Designing an antibody Fv against the toxin RelE

The target is RelE from Burkholderiales, the toxin of a toxin-antitoxin addiction module. Its sequence is: MTWNVVYFNDQVKREVFELPDGILASYLRLVDIMEEFGADLRMPHSRAMGDGLFELRPRGEEGIGRVFYCMHVNRQVVVLHSFVKKTQETPRNELSKARKRLKEVQRSKEVVRNG

The site is mostly helical, spanning D10 to E35, with Y7 on a strand and R59 and E61 in a separate loop.

The binder starts as: VH: EVQLVESGGGLVQPGGSLRLSCAASGFTVKSSFMNWVRQAPGKGLEWVGEIASFDGELTTHYAESVKGRFTISRDDSKNSLYLQMNSLKTEDTAVYYCARARFVMLTDLSLVKVFDPWGQGTTVTVSS VL: DIVMTQTPLSLSVTPGQPASISCKSSQSIPKILGVSFFNWVLQKPGQSPQRLIYEVSNRASGVPDRFSGSGSGTDFTLKISRVEAEDVGVYYCMQQRYGSTFGQGTKLEIK

Predicted structure:
């Protein structure tokens, strides 16, 4: 059963594509796995953040990226936000952005079109 | 500012060995996808191999034509890439380029994986 | 392994006229979430190769708008709407999805 990974909007897509090359390559590999096996990834590649929010952890020589996503209707994985981690904890503003977008997706029963 | 400079080419007999060097400036080889590409006289481009760190592990991949004979390595403290060539054959005669693979973002927010930059090349001649 | 086949291998064009180069891969080169692993390389006479990037339908910054790329899956095309003297050289298609592979090259000359 195949899952589709899409972006919340163009800004989110740009943020992901601006990740350092090593982190980006790791992210693309993780997306490949998600599309084949579904968004049911587990540690160490993904972490549940509560309320239907999940976090991918692509690793490169530059550090560890954080890519927030959720699952949506029609087997969509919607990428909500991304950044490069500088500390153990996720900055409050980064998490707040992801949770705001999560709520917007959760209110809709329609497929997200940005892919 | 971003540059690659190859060195170490020369004349060598069949069955011999040679080590090429590639010095990088303007970026860090440790965090890059580094490649060797060769071009025989009057012929097209042929990929030789790649070295990169992937998910925390150093990996190498080689074209079938050189596998087992050539070894790619790097020295992160010198920001340099190396190609050790053993059991050389006359068909290994070529200009050897080092190149960095990277992702480039286009105006439509798509990405393309490309080689940029390329070095100037160093010539290897395998002849009796 | 994947094979990239270019046609024609040589092209002689009057300045100001169009040129078209075809590249066919032995297997599909899919995008991954908006990331392409297909592009073009130009080697001008006496120079090292240089990127001449097209993802299908788009060009990299600094590439003249007379160049355009198209195609998907296994069939790709590079077009030059009006060939200029600076366009001479050898054009290679390449893919980086399954290792790295170049086409044989297409030599573009001015007639």
């Amino acid at each position: 059963m195949t899952w589709n990974v899409v972006y919340f909007n163009d800004q989110v897509k740009r943020e992901v594509f601006e990740l350092p090359d090593g982190i980006l390559a790791s992210y693309l590999r993780l997306v490949d796995i998600m599309e084949e096996f579904g968004a049911d990834l587990r540690m160490p590649h993904s972490r549940a953040m509560g309320d239907g929010l999940f976090e991918l952890r692509p690793r490169g020589e530059e550090g560890i990226g954080r890519v927030f996503y959720c699952m949506h209707v029609n087997r969509q994985v919607v990428v909500l936000h991304s950044f490069v981690k500088k500390t153990q904890e996720t900055p409050r503003n980064e998490l707040s952005k992801a949770r705001k977008r999560l709520k917007e997706v959760q209110r809709s029963k329609e497929v997200v079109r940005n892919g | 500012e971003v540059q690659l400079v190859e060195s170490g080419g020369g004349l060598v007999q069949p069955g011999g060995s040679l080590r090429l060097s590639c010095a990088a400036s303007g970026f860090t080889v440790k965090s890059s996808f580094m490649n060797w590409v060769r071009q025989a006289p009057g012929k097209g481009l042929e990929w030789v191999g790649e070295i990169a760190s992937f998910d925390g592990e150093l990996t190498t991949h080689y074209a079938e034509s050189v596998k087992g004979r050539f070894t790619i390595s790097r020295d992160d403290s010198k920001n340099s890439l190396y190609l050790q060539m053993n059991s050389l054959k006359t068909e290994d005669t070529a200009v050897y380029y080092c190149a960095r693979a990277r992702f480039v973002m286009l105006t439509d927010l798509s990405l393309v994986k490309v080689f940029d930059p390329w070095g100037q090349g160093t010539t290897v001649t395998v002849s009796s | 392994d994947i094979v990239m086949t270019q046609t024609p291998l040589s092209l002689s064009v009057t300045p100001g006229q169009p040129a078209s180069i075809s590249c066919k891969s032995s297997q599909s080169i899919p995008k991954i979430l908006g990331v392409s692993f297909f592009n073009w390389v130009l080697q001008k006479p006496g120079q090292s190769p240089q990127r001449l990037i097209y993802e299908v339908s788009n060009r990299a910054s600094g590439v003249p708008d007379r160049f355009s790329g198209s195609g998907s899956g296994t069939d790709f095309t590079l077009k030059i709407s009006r060939v200029e003297a600076e366009d001479v050289g050898v054009y290679y298609c390449m893919q980086q999805r399954y290792g790295s592979t170049f086409g044989q090259g297409t030599k573009l000359e001015i007639k």

Binder residues are marked HC for heavy chain or LC for light chain, and unmarked residues belong to the target. Numbering runs sequentially along each chain and follows no antibody scheme. All structures and binding outcomes here are computed predictions, and none is measured in an experiment.

1. Q: What does HC S53N, in CDR-H2, do to the starting design? A: It is predicted to stabilize the complex. Asparagine, like serine, lies against the target's E61 and hydrogen bonds to it. The differences appear elsewhere: HC K30 gains a salt bridge with E61, HC F33 reaches G22, and LC I32 meets L28. The longer side chain may let the surrounding loops settle more closely. This becomes the working design.

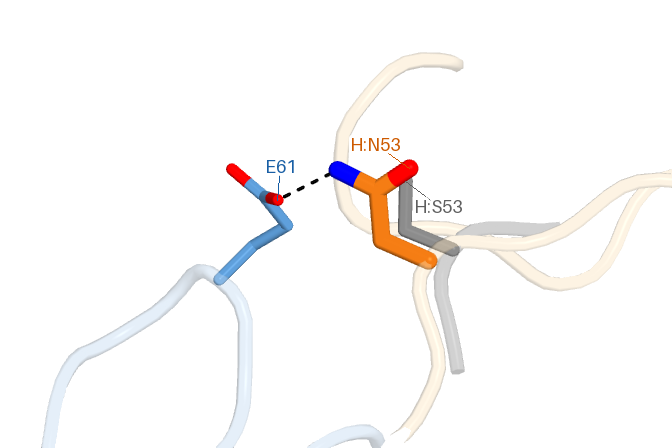
HC S53N beside E61, with the old side chain in gray, the new one in orange and the target in blue. Each close-up shows one of several predicted models, with close polar atoms joined by dashes; the discussion ignores those that don't recur across predictions.

2. Q: How does HC F103R, in CDR-H3, fare? A: The prediction is a strongly destabilized complex. Phenylalanine rests on D21, L24 and L28, and its backbone hydrogen bonds to D21. With arginine, the binder cannot be placed reliably, plausibly because a charge is costly to bury against leucines. HC F103 stays.

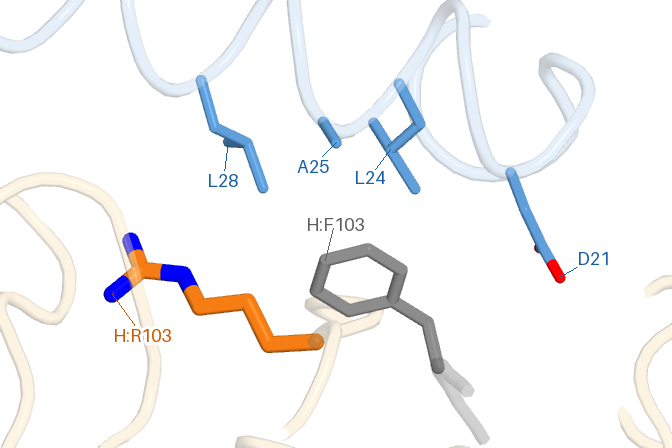
HC F103R with target residues D21, L24, A25 and L28.

3. Q: What follows from LC I32P, in CDR-L1? A: Predicted stability is about the same. Isoleucine touches L28, whereas proline makes no lasting contact with the target, which suggests that this contact contributes little. The working design keeps isoleucine.

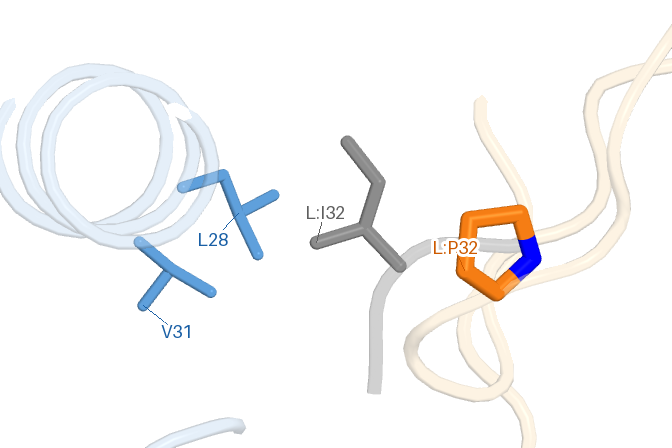
LC I32P near the target's L28 and V31.

4. Q: What about HC L111V, in CDR-H3? A: It is predicted to destabilize the complex greatly. Leucine sits against the ring of F17. Valine is also hydrophobic, but it is shorter and branches nearer the backbone, so it may fit this spot poorly. The resulting structure is too uncertain to confirm that, and the change is dropped.

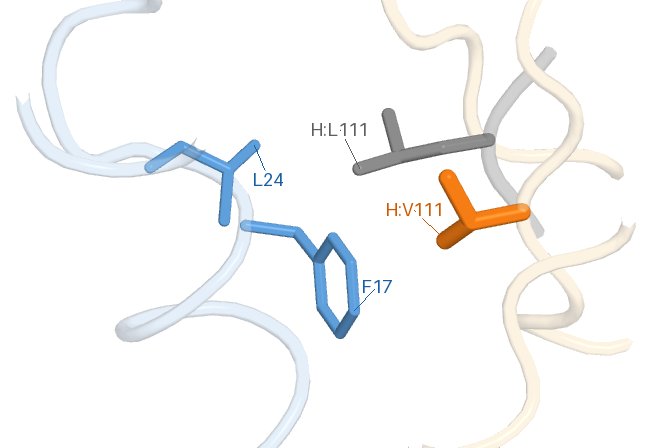
HC L111V alongside the target's F17 and L24.

5. Q: How does the complex respond to HC L109N, also in CDR-H3? A: A large destabilization is predicted. Leucine lies along D10, K13 and R14, while asparagine only grazes K13, R14 and F17. The salt bridge from HC D55 to R29 also disappears. Lysine and arginine have long hydrocarbon stems beneath their charges, and these probably suit a nonpolar partner better than a small amide. Leucine is retained.

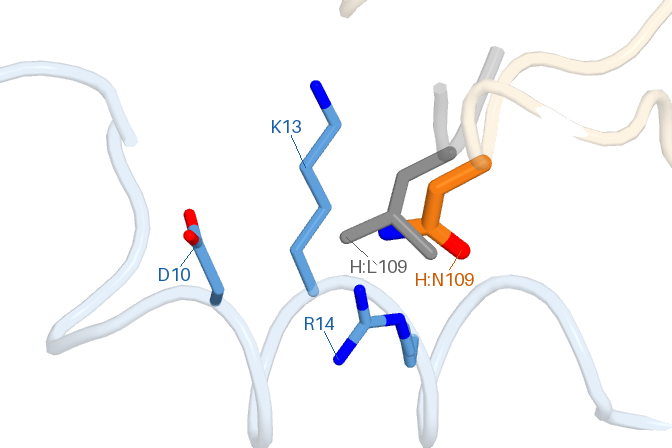
HC L109N with target residues D10, K13 and R14.

6. Q: What does HC F33Y do in CDR-H1? A: It is predicted to destabilize the complex severely. Phenylalanine lies against the small residues G22 and A25, close to the helix backbone. Tyrosine yields no trustworthy bound structure, perhaps because its hydroxyl finds neither room nor a hydrogen-bond partner. The working design is unchanged.

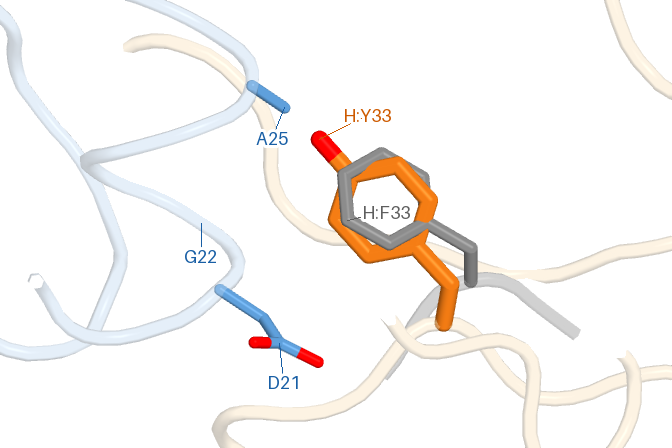
HC F33Y beside the target's D21, G22 and A25.

7. Q: What happens with HC M105R + LC L33R, in CDR-H3 and CDR-L1? A: Together they are predicted to destabilize the complex greatly. HC R105 replaces methionine's packing against F17 with a hydrogen bond to that residue's backbone. LC R33 keeps leucine's contacts with V5, Y7 and V31, loses Y27, and forms salt bridges with D32 and E35. The binder shifts, however: HC N53 leaves E61 and HC F33 leaves G22, while HC F54 meets the target's I33 and HC D55 meets H45. The new salt bridges may not repay that displacement, but this design cannot assign the loss to either change. The pair is set aside.

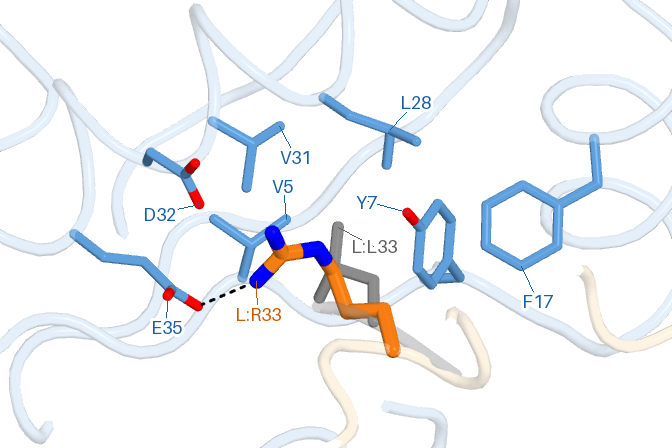
LC L33R with target residues including V5, Y7, V31, D32 and E35.

8. Q: Where does HC L109H lead? A: It is predicted to destabilize the complex. Histidine gives up leucine's packing along D10, K13 and R14 and merely brushes F17. Like asparagine, this polar side chain seems a poor substitute for an aliphatic one, so leucine remains.

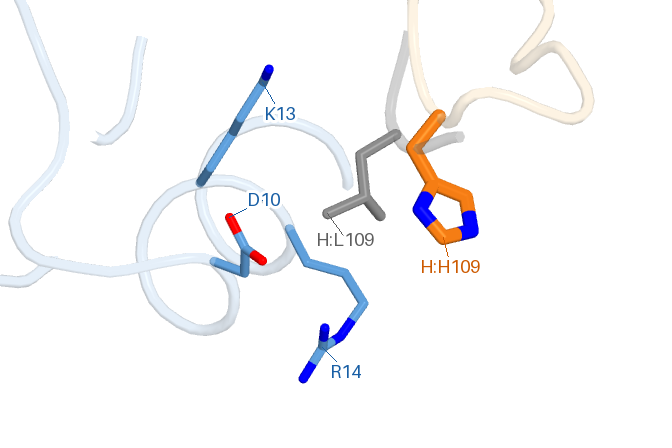
HC L109H near the target's D10, K13 and R14.

9. Q: What is the effect of LC L33A? A: The change is predicted to stabilize the complex. Leucine's contacts with V5, Y7, Y27 and V31 go, as does that of LC V35 with L28, but the backbone of LC A33 now hydrogen bonds to E35. A small side chain may let the main chain approach that glutamate, which would show how less packing can still give a better fit. LC A33 joins HC N53 in the working design.

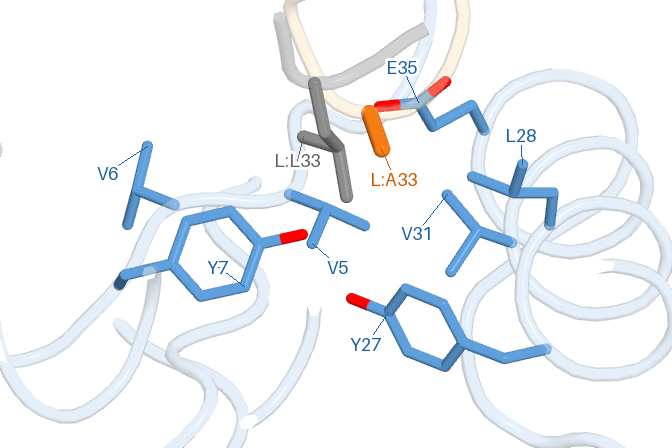
LC L33A with target residues including V5, Y7, Y27, V31 and E35.

10. Q: How does HC L109I compare with the working design? A: It leaves predicted stability essentially unchanged. Isoleucine covers D10, K13 and R14 as leucine does, and also reaches F17. Set beside asparagine and histidine, it suggests that aliphatic character matters more here than exact branching. The change is not carried forward.

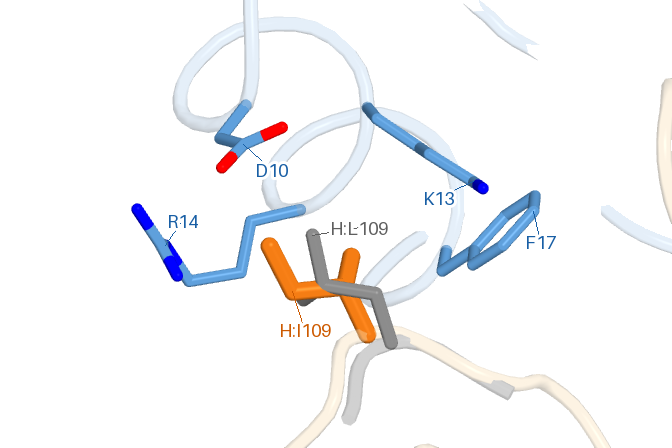
HC L109I beside the target's D10, K13, R14 and F17.

11. Q: What comes of HC F33M? A: The complex is predicted to be about as stable as before. Phenylalanine now contacts D21, G22 and A25, and methionine keeps only D21. The ring thus appears dispensable, and a flexible nonpolar chain may adapt where the rigid, longer tyrosine cannot. Phenylalanine stays.

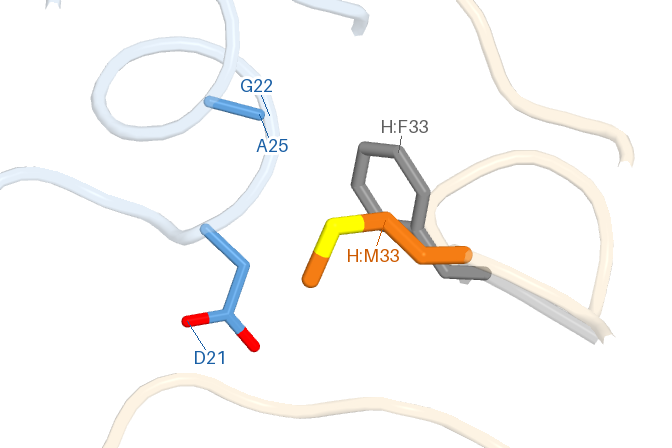
HC F33M with target residues D21, G22 and A25.

12. Q: What does HC M105D do? A: It is predicted to destabilize the complex sharply. Methionine lies across R14, F17 and E18, whereas aspartate keeps only F17 and brings its negative charge close to E18. Repulsion is a likely cause. Farther away, HC K30 loses its packing on E61, HC N53 its hydrogen bond to E61, and HC F33 its contact with G22. A new hydrogen bond from HC S31 to E61 and contacts from HC F54 to the target's L30 and I33 do not make up the loss. The change is discarded.

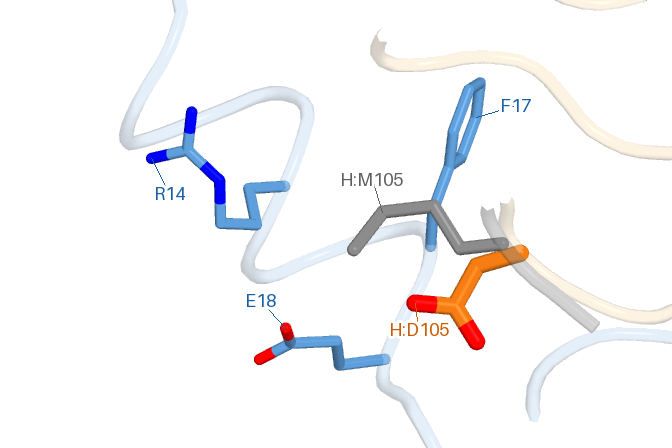
HC M105D near the target's R14, F17 and E18.

13. Q: How does HC L111W turn out? A: Strong destabilization is predicted, and no dependable binding arrangement emerges. Leucine nestles against F17 and L24, where tryptophan is probably too bulky. Since the smaller valine also fares badly, this position seems to demand a particular size and shape. Leucine is kept.

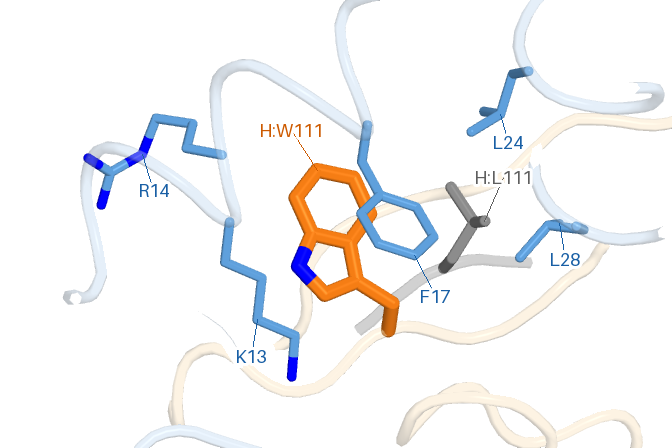
HC L111W with target residues K13, R14, F17, L24 and L28.

14. Q: What results from HC F54I + HC M105R, in CDR-H2 and CDR-H3? A: The pair is predicted to stabilize the complex. HC I54 retains phenylalanine's contact with R29 but gives up A25 and S26. HC R105 loses methionine's contacts with R14 and E18, stays against F17, hydrogen bonds to the backbones of F17 and L19, and forms a salt bridge with D21. Arginine suits backbone carbonyls and a carboxylate, although neither change is tested alone. Its presence here hints that LC L33R, or that particular combination, causes the trouble in design 7. Both changes enter the working design.

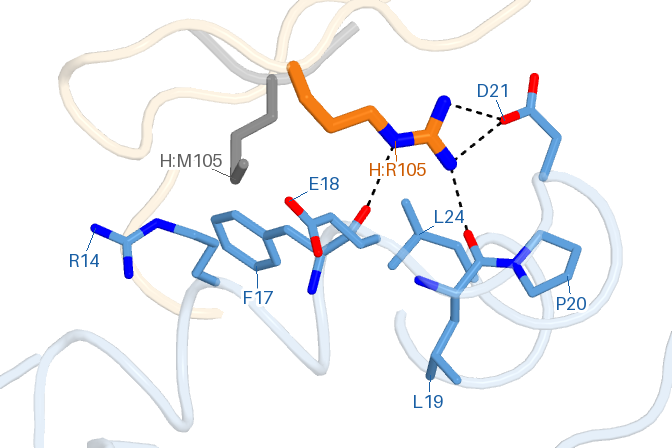
HC M105R with target residues including F17, E18, L19 and D21.

15. Q: What happens with LC A33E? A: A much less stable complex is predicted. Glutamate touches V5 and Y7, but the backbone hydrogen bond to E35 is gone and the two acids sit close together, probably repelling each other. HC D108 gains a salt bridge with R14 and LC V35 regains L28, while HC F33 loses G22 and HC D55 loses its salt bridge with R29. Alanine remains.

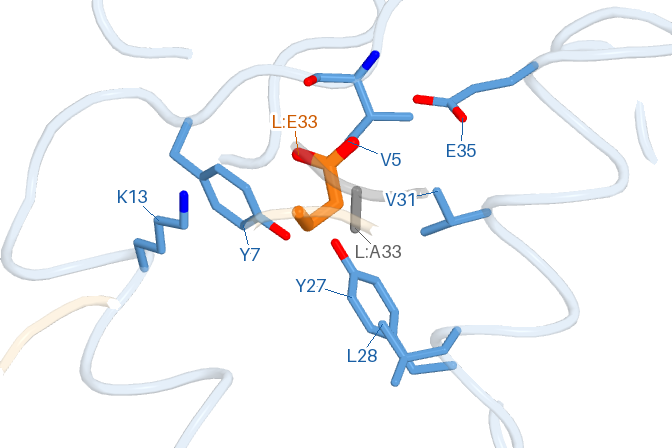
LC A33E with target residues including V5, Y7 and E35.

16. Q: What is the effect of HC N53H? A: It is predicted to neither stabilize nor destabilize the complex appreciably. Histidine preserves the hydrogen bond to E61 and adds packing against it, and HC I54 picks up S26. The added contacts bring no evident benefit, so asparagine stays.

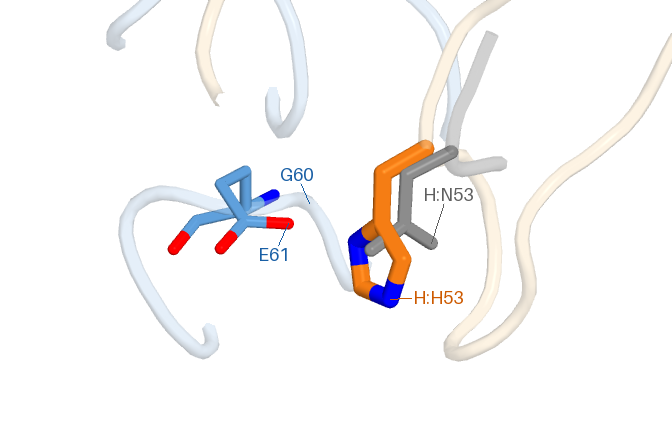
HC N53H beside the target's G60 and E61.

The best design overall carries HC S53N + HC F54I + HC M105R + LC L33A. It is predicted to form a far more stable complex than the start, with a confidently modelled interface. Its sequence is: VH: EVQLVESGGGLVQPGGSLRLSCAASGFTVKSSFMNWVRQAPGKGLEWVGEIANIDGELTTHYAESVKGRFTISRDDSKNSLYLQMNSLKTEDTAVYYCARARFVRLTDLSLVKVFDPWGQGTTVTVSS VL: DIVMTQTPLSLSVTPGQPASISCKSSQSIPKIAGVSFFNWVLQKPGQSPQRLIYEVSNRASGVPDRFSGSGSGTDFTLKISRVEAEDVGVYYCMQQRYGSTFGQGTKLEIK

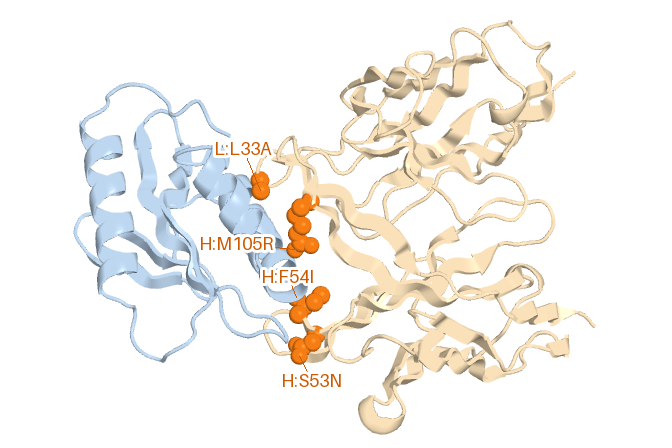
The whole final complex, with the target in pale blue, the binder in pale orange and the side chains that differ from the start as orange spheres.

Against this target, the predictions favor a nonpolar center supplied by CDR-H3: phenylalanine at HC 103 against L24, A25 and L28, leucine at HC 111 against F17 and L24, and leucine or isoleucine at HC 109 along D10, K13 and R14. Nearby, HC 33 accepts phenylalanine or methionine.

Around that center they favor partners for the target's acids: asparagine or histidine at HC 53 for E61, LC R97 for D32, and a small alanine at LC 33 whose backbone reaches E35. Arginine at HC 105 pairs with D21 and is favored together with isoleucine at HC 54, while HC D55 engages S26 and R29.

They disfavor acids at HC 105 or LC 33, which face E18 and E35, and arginine at both positions together. They also argue against arginine at HC 103, polar side chains at HC 109, tyrosine at HC 33, and either shrinking or enlarging the leucine at HC 111.